The target was the sulfur carrier subunit of molybdopterin synthase: MSALIESNTDATMNITVLYFASLADEANCHEEKINVQQSTSLTELYEQLRQKHRFSRPQSELRVAVNDYFAKWTDEIYDGDNVVFITPVAGG

The starting design was a 66-residue helical minibinder: PSDAERNQARMERLIRIMQNAVARGIIAPQEAANSLRQNLEETPGLTPAQARRLRREIRFLERLEQ

Backbone model:
Amino acid sequence: MSALIESNTDATMNITVLYFASLADEANCHEEKINVQQSTSLTELYEQLRQKHRFSRPQSELRVAVNDYFAKWTDEIYDGDNVVFITPVAGG
Amino acid sequence: PSDAERNQARMERLIRIMQNAVARGIIAPQEAANSLRQNLEETPGLTPAQARRLRREIRFLERLEQ
């Protein structure tokens, strides 16, 4: 039995995430390439990053864009996609 | 690349996202303007030219509400 067969880690994708405003401050970076399972939803992607960086904002306070267009949190994402989390408006 | 160069690319992407969203009727122009204003106020290291670019887009979007 091969100990290095990667069936347990197969089907991953690379997502480029851009951060603005307080998310960039909390992530301590402006851009991040992250490797996730291909089944990962946008909601799961944000929650993984929220846990990693300890983001203070819940998903409900954000909008998400994929490849320069606002997306639904239920939309599928694919290898090579650019994801941007849009922080809430502070003033009015 | 410098902070200013990275800010330039990110600013241009945010502007495109907002313009696309307004053009498709997903958000109101004032909401897009408010998002750009938040970014202008909270992004360290913006050059004067980058700040002017953002302010110009914000003003344009606010006029669409007229």
């Amino acid at each position: 039995m091969s100990a290095l067969i990667e069936s347990n880690t197969d089907a991953t994708m690379n997502i480029t995430v851009l951060y603005f405003a307080s998310l960039a401050d909390e992530a301590n970076c402006h851009e991040e390439k992250i490797n996730v399972q291909q089944s990962t939803s946008l909601t799961e992607l944000y929650e993984q990053l929220r846990q990693k960086h300890r983001f203070s904002r819940p998903q409900s306070e954000l909008r998400v864009a994929v490849n320069d267009y606002f997306a639904k949190w239920t939309d599928e994402i694919y290898d090579g996609d650019n994801v941007v989390f849009i922080t809430p408006v502070a003033g009015g | 690349p410098s902070d200013a160069e990275r800010n330039q690319a990110r600013m241009e992407r945010l502007i495109r996202i907002m313009q696309n969203a307004v053009a498709r009727g997903i958000i109101a122009p004032q909401e897009a303007a408010n998002s750009l204003r938040q970014n202008l106020e909270e992004t360290p290291g913006l050059t004067p030219a980058q700040a002017r670019r953002l302010r110009r887009e914000i003003r344009f979007l606010e006029r669409l509400e007229q």

The site spanned a patch of target strands, including Leu18, Ala65, Val84 and Ile86, and the surrounding loops, which presented Phe20, Asp68, Tyr69, Phe70 and Val89. The binder's first helix lay across this patch, the following loop met target Phe70, and the second helix ran past target Val89. All structures and outcomes here were computed, and none was confirmed by experiment.

## Design 1: I26Q

I26Q in the binder was expected to raise affinity for the target. Ile26, in the loop after helix 1, had rested against target Phe70. Gln26 kept that contact and added a hydrogen bond from its backbone to target Arg63, so a polar residue may have let the loop settle more favorably. Elsewhere, binder Arg10 reached target Leu18 and binder Met18 left target Phe70. This became the baseline.

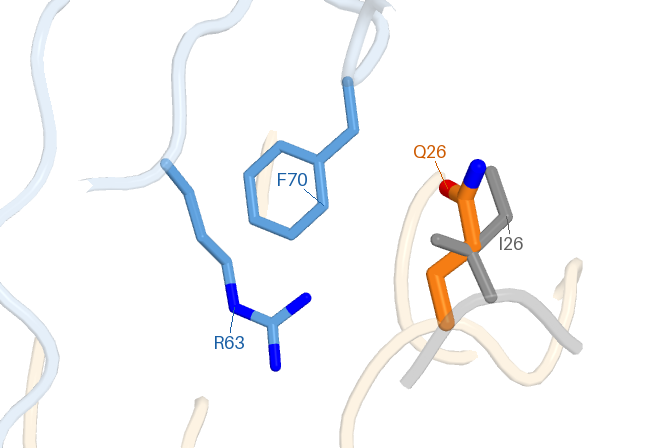
I26Q beside target Arg63 and Phe70, with the old side chain gray, the new one orange and target residues blue. Dashes in these pictures mark polar contacts in a single prediction; the text counts only contacts that most of the models share.

## Design 2: N39F

Predicted binding improved with N39F. Both the old and new side chains, on helix 2, touched target Phe20, but a phenyl ring probably made a better partner for it than a polar amide did. Binder Arg10 lost its contact with target Leu18. The edit was carried forward.

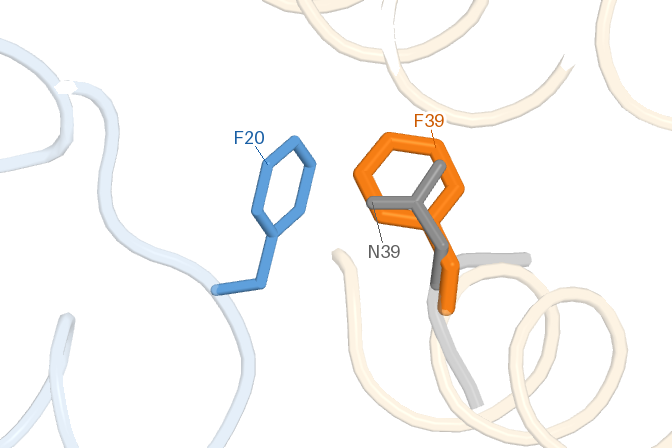
N39F with target Phe20.

## Design 3: R13N/L14M

Against the baseline, R13N/L14M was computed to be strongly negative for binding. On helix 1, Arg13 had stretched over target Leu18, Asn82 and Val84 and formed a salt bridge with target Asp68; Asn13 made only a hydrogen bond to that aspartate. Met14 met target Phe20 as Leu14 had, while binder Gln26 lost its bond to target Arg63. Losing the arginine seemed the likelier cause, although the edits were not separated. Neither was kept.

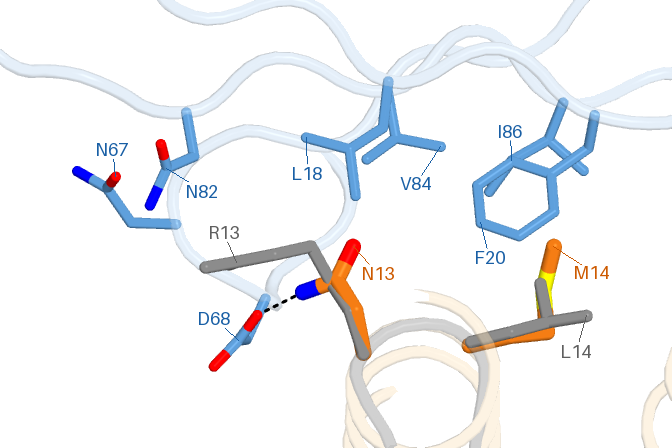
R13N/L14M with target residues including Leu18, Phe20, Asp68, Asn82 and Val84.

## Design 4: Q26S/E31A

The prediction marked Q26S/E31A as sharply affinity-reducing. In the binder's loop, Ser26 only grazed target Arg63 and Phe70, giving up the glutamine's backbone hydrogen bond and packing. On helix 2, Glu31 had merely brushed target Arg63 and Pro88, and Ala31 made no lasting contact. That pointed toward the serine without isolating it, and the baseline stood.

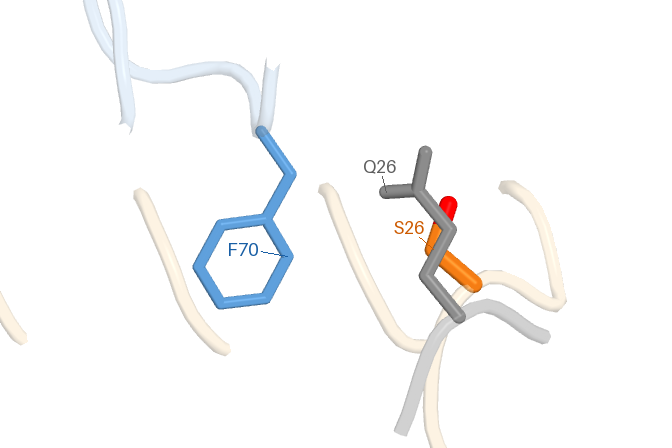
Q26S with target Phe70.

## Design 5: A21V

A21V in the binder was expected to lower affinity greatly. Alanine and valine both lay against target Phe70 from helix 1, so the contacts did not explain the drop. A branched side chain may have crowded a close approach, and valine also suits helices less well. Alanine stayed.

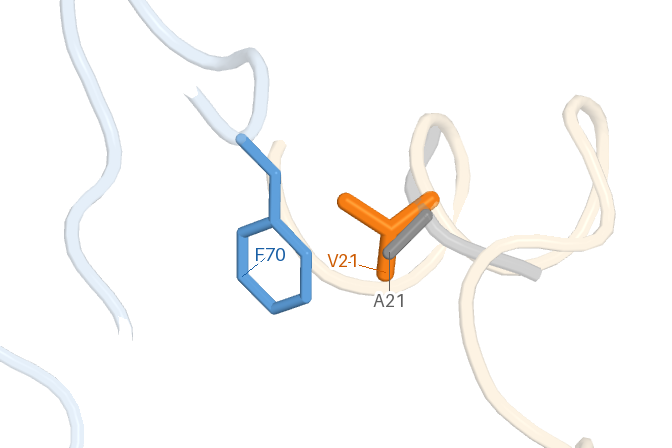
A21V with target Phe70.

## Design 6: D3E/Q38D

Modelled binding held about level with D3E/Q38D. Binder position 3, early in helix 1, had no stable contact with the target in either form, and on helix 2 Asp38 leaned on target Val89 as Gln38 had. The pair was not adopted.

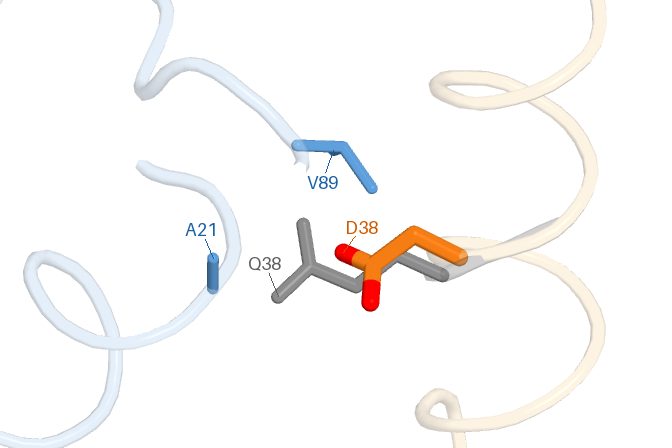
Q38D with target Ala21 and Val89.

## Design 7: R10S

Compared with the baseline, R10S came out negative for computed binding. From helix 1, Arg10 had hydrogen-bonded to the backbone of target Tyr19 and lain against target Phe20 and His30. Ser10 retained only the Phe20 contact, presumably being too short to span this edge of the site. The edit was dropped.

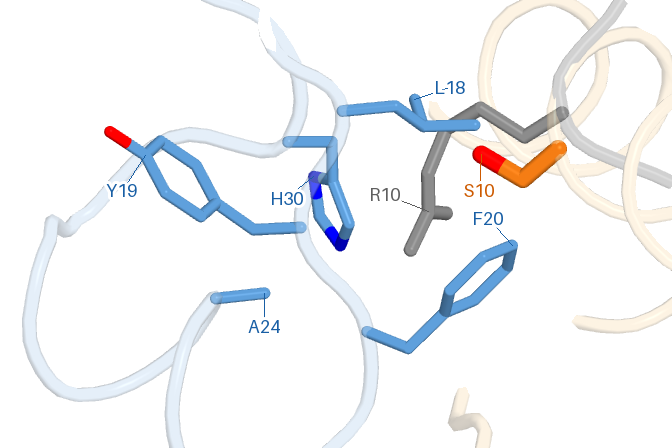
R10S with target Leu18, Tyr19, Phe20, Ala24 and His30.

## Design 8: E31Y

E31Y was predicted to be roughly affinity-neutral. Where Glu31 had skimmed the target from helix 2, the tyrosine reached target Val89 and Gly92. Those belong to the target's C-terminal tail, which may be too mobile to reward this extra contact. The baseline was unchanged.

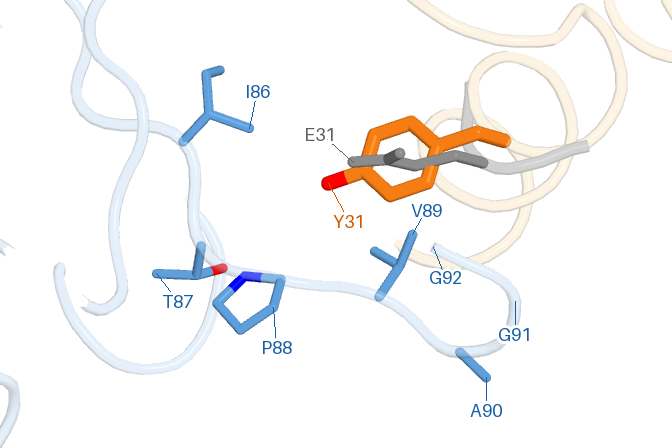
E31Y with the target's tail from Ile86 to Gly92.

## Design 9: R24V

R24V was expected to weaken affinity. Arg24, at the end of helix 1, had lain against target Tyr69, a pairing that suits arginine's long chain and flat, charged head. Valine lost that contact, apparently for lack of reach, and binder Gln26 lost its backbone bond to target Arg63. Arginine was retained.

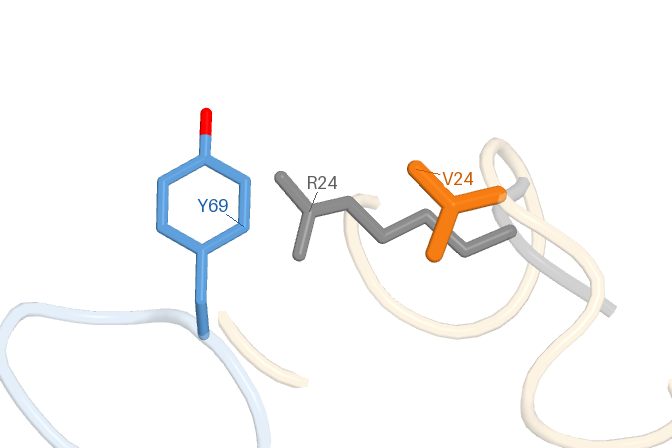
R24V with target Tyr69.

## Design 10: S35H/E65A

Predicted binding improved with S35H/E65A. On helix 2, Ser35 had hardly reached target Val89, whereas the larger histidine settled against it. Binder Arg10 also regained target Leu18. Binder position 65, on helix 3, made no sustained target contact before or after. His35 was thus the more obvious contributor, though alanine could have helped through helix stability or overall charge. Both edits entered the baseline.

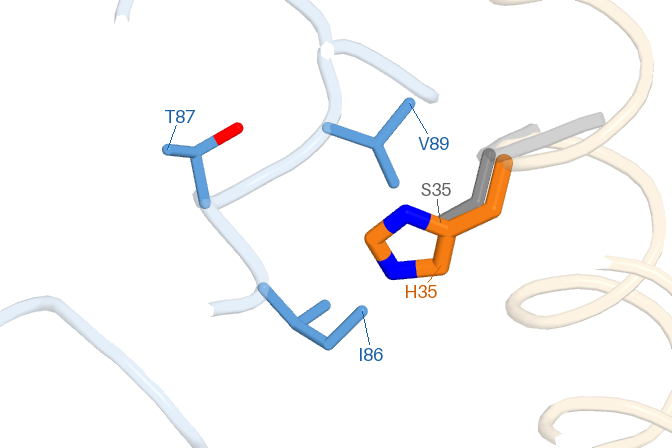
S35H with target Ile86, Thr87 and Val89.

## Design 11: L14P

Set against the new baseline, L14P was computed to be much worse for binding. Pro14 still touched target Phe20, but binder Arg10 lost its hold on target Tyr19 and Phe20, and binder Arg13 no longer packed against target Asp68. Binder Glu42 picked up target Ala21. Proline lacks the amide hydrogen a helix relies on, so it probably distorted helix 1 and displaced its neighbors. It was not kept.

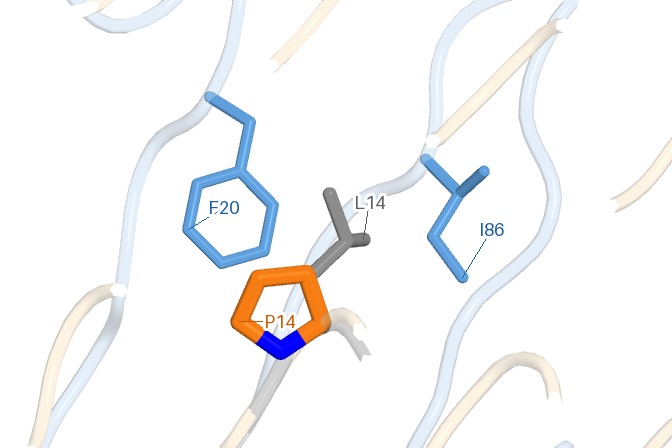
L14P with target Phe20 and Ile86.

## Design 12: I17K

The prediction classed I17K as severely affinity-reducing. Ile17, midway along helix 1, had nestled among target Ala65, Asp68, Phe70 and Val84. The lysine variant could not be placed reliably on the target, so its contacts were unknown. Burying a charge in this largely nonpolar patch was a plausible cost, and the baseline remained.

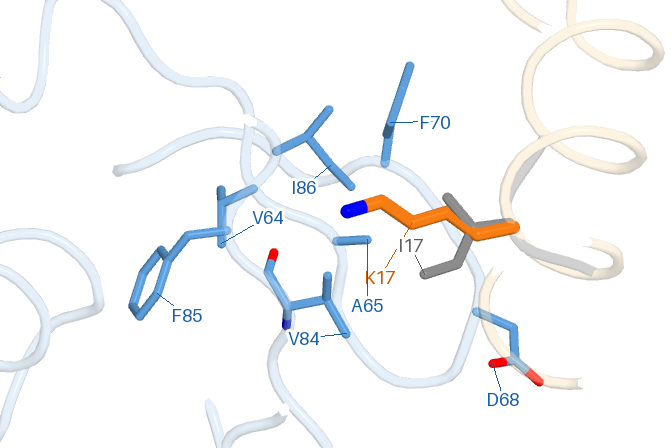
I17K, laid onto the earlier design's pose, with target residues including Ala65, Asp68, Phe70 and Val84.

## Design 13: Q26N

Q26N was expected to leave affinity essentially intact. Asn26 preserved both the loop's backbone bond to target Arg63 and its contact with target Phe70. Either amide seemed to support an arrangement that was not seen with isoleucine or in the serine-containing pair. Gln26 stayed in the baseline.

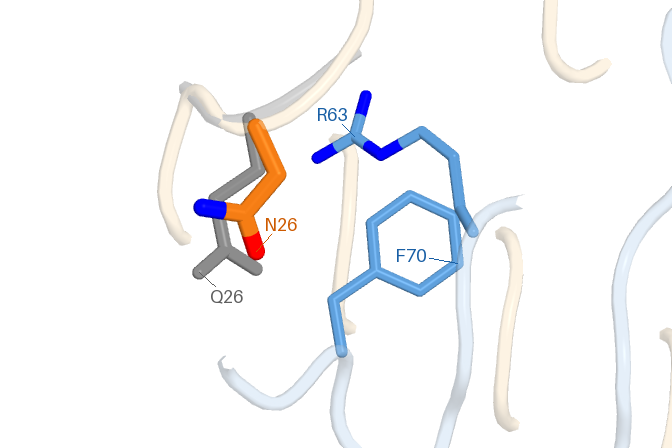
Q26N with target Arg63 and Phe70.

## Design 14: E31L

Modelled binding held with E31L. Leucine rested on target Val89, which Glu31 only brushed in this baseline. As with tyrosine, added contact from this helix 2 position brought no clear benefit, and the edit was left out.

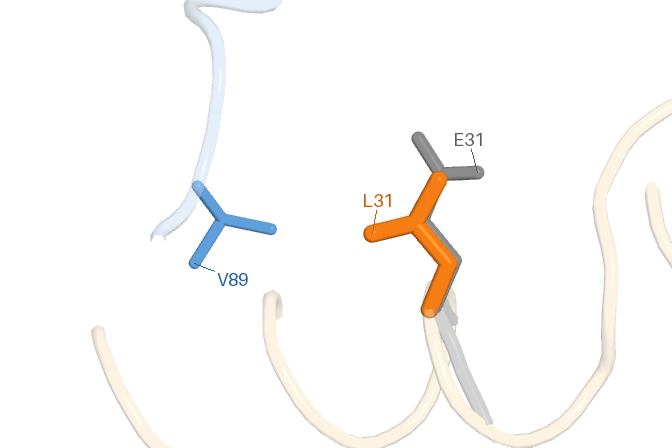
E31L with target Val89.

## Design 15: R10E

Relative to the baseline, R10E was about flat for computed binding. Glu10 kept target Phe20 and His30 within reach but gave up target Leu18 and the hydrogen bonds to target Tyr19 and His30. Binder Arg13 also lost its packing against target Asp68. Taken with the serine result, this suggested that enough length to lie against target His30 mattered more than charge or hydrogen bonding. Arg10 remained.

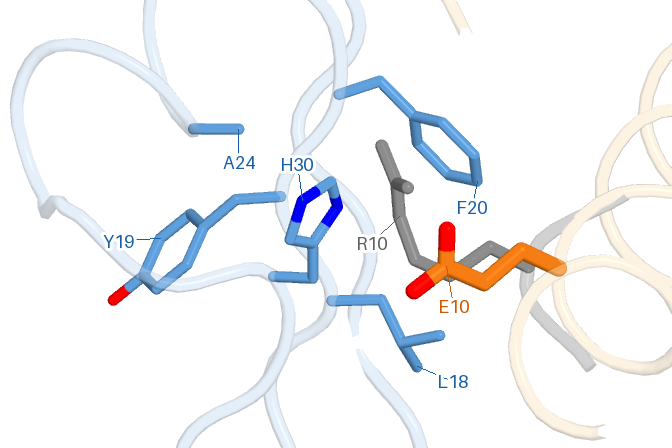
R10E with target Leu18, Tyr19, Phe20, Ala24 and His30.

## Design 16: I17N

I17N was predicted to be strongly affinity-reducing. Asn17 touched only target Asp68, abandoning target Ala65, Phe70 and Val84. The disturbance spread: binder Met18 shifted from target Ile86 to Phe70, and binder Arg10 and Gln38 lost target Leu18 and Val89, respectively. Since a neutral polar residue fared badly here, as lysine had, the position appeared to need nonpolar bulk. Isoleucine was kept.

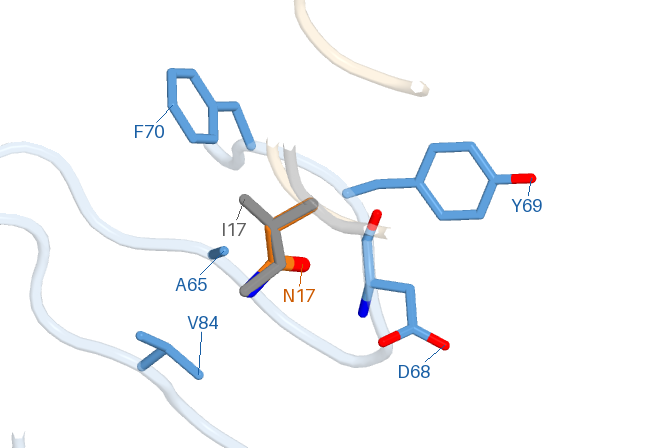
I17N with target Ala65, Asp68, Tyr69, Phe70 and Val84.

## The final design and what the target favored

Design 10 was the best overall, carrying I26Q/S35H/N39F/E65A, and was predicted to bind far better than the start, with a confidently modelled interface: PSDAERNQARMERLIRIMQNAVARGQIAPQEAANHLRQFLEETPGLTPAQARRLRREIRFLERLAQ

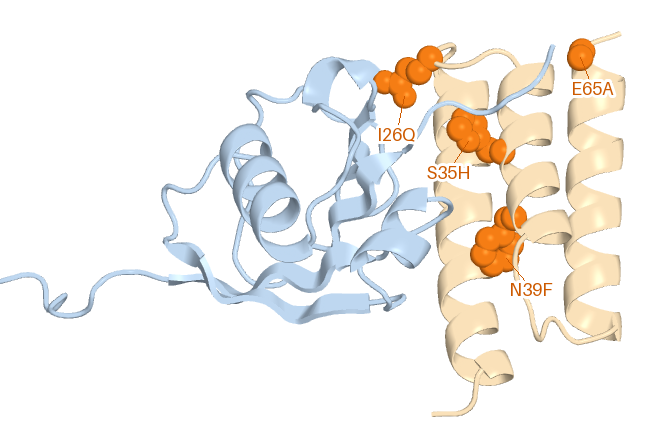
The final complex, with the target pale blue, the binder pale orange and side chains that differ from the start as orange spheres.

The predictions favored an unbroken first helix carrying most of the interface. That meant a hydrophobic Ile17 over target Ala65, Phe70 and Val84, a small Ala21 against target Phe70, and a long Arg24 on target Tyr69. Binder Arg13 and Arg16 paired with target Asp68, though the first was edited only in a pair and the second never. Binder position 10 seemed to need length more than a particular charge.

Beyond that helix, they favored glutamine or asparagine at binder position 26, beside target Arg63 and Phe70, an aromatic Phe39 against target Phe20, and probably His35 against target Val89. Binder positions 3 and 38 tolerated the edits tried, and position 31 accepted tyrosine or leucine. The things to avoid in the binder were polar or charged residues at 17, proline at 14, branched bulk at 21, and short side chains at 10, 24 and probably 13.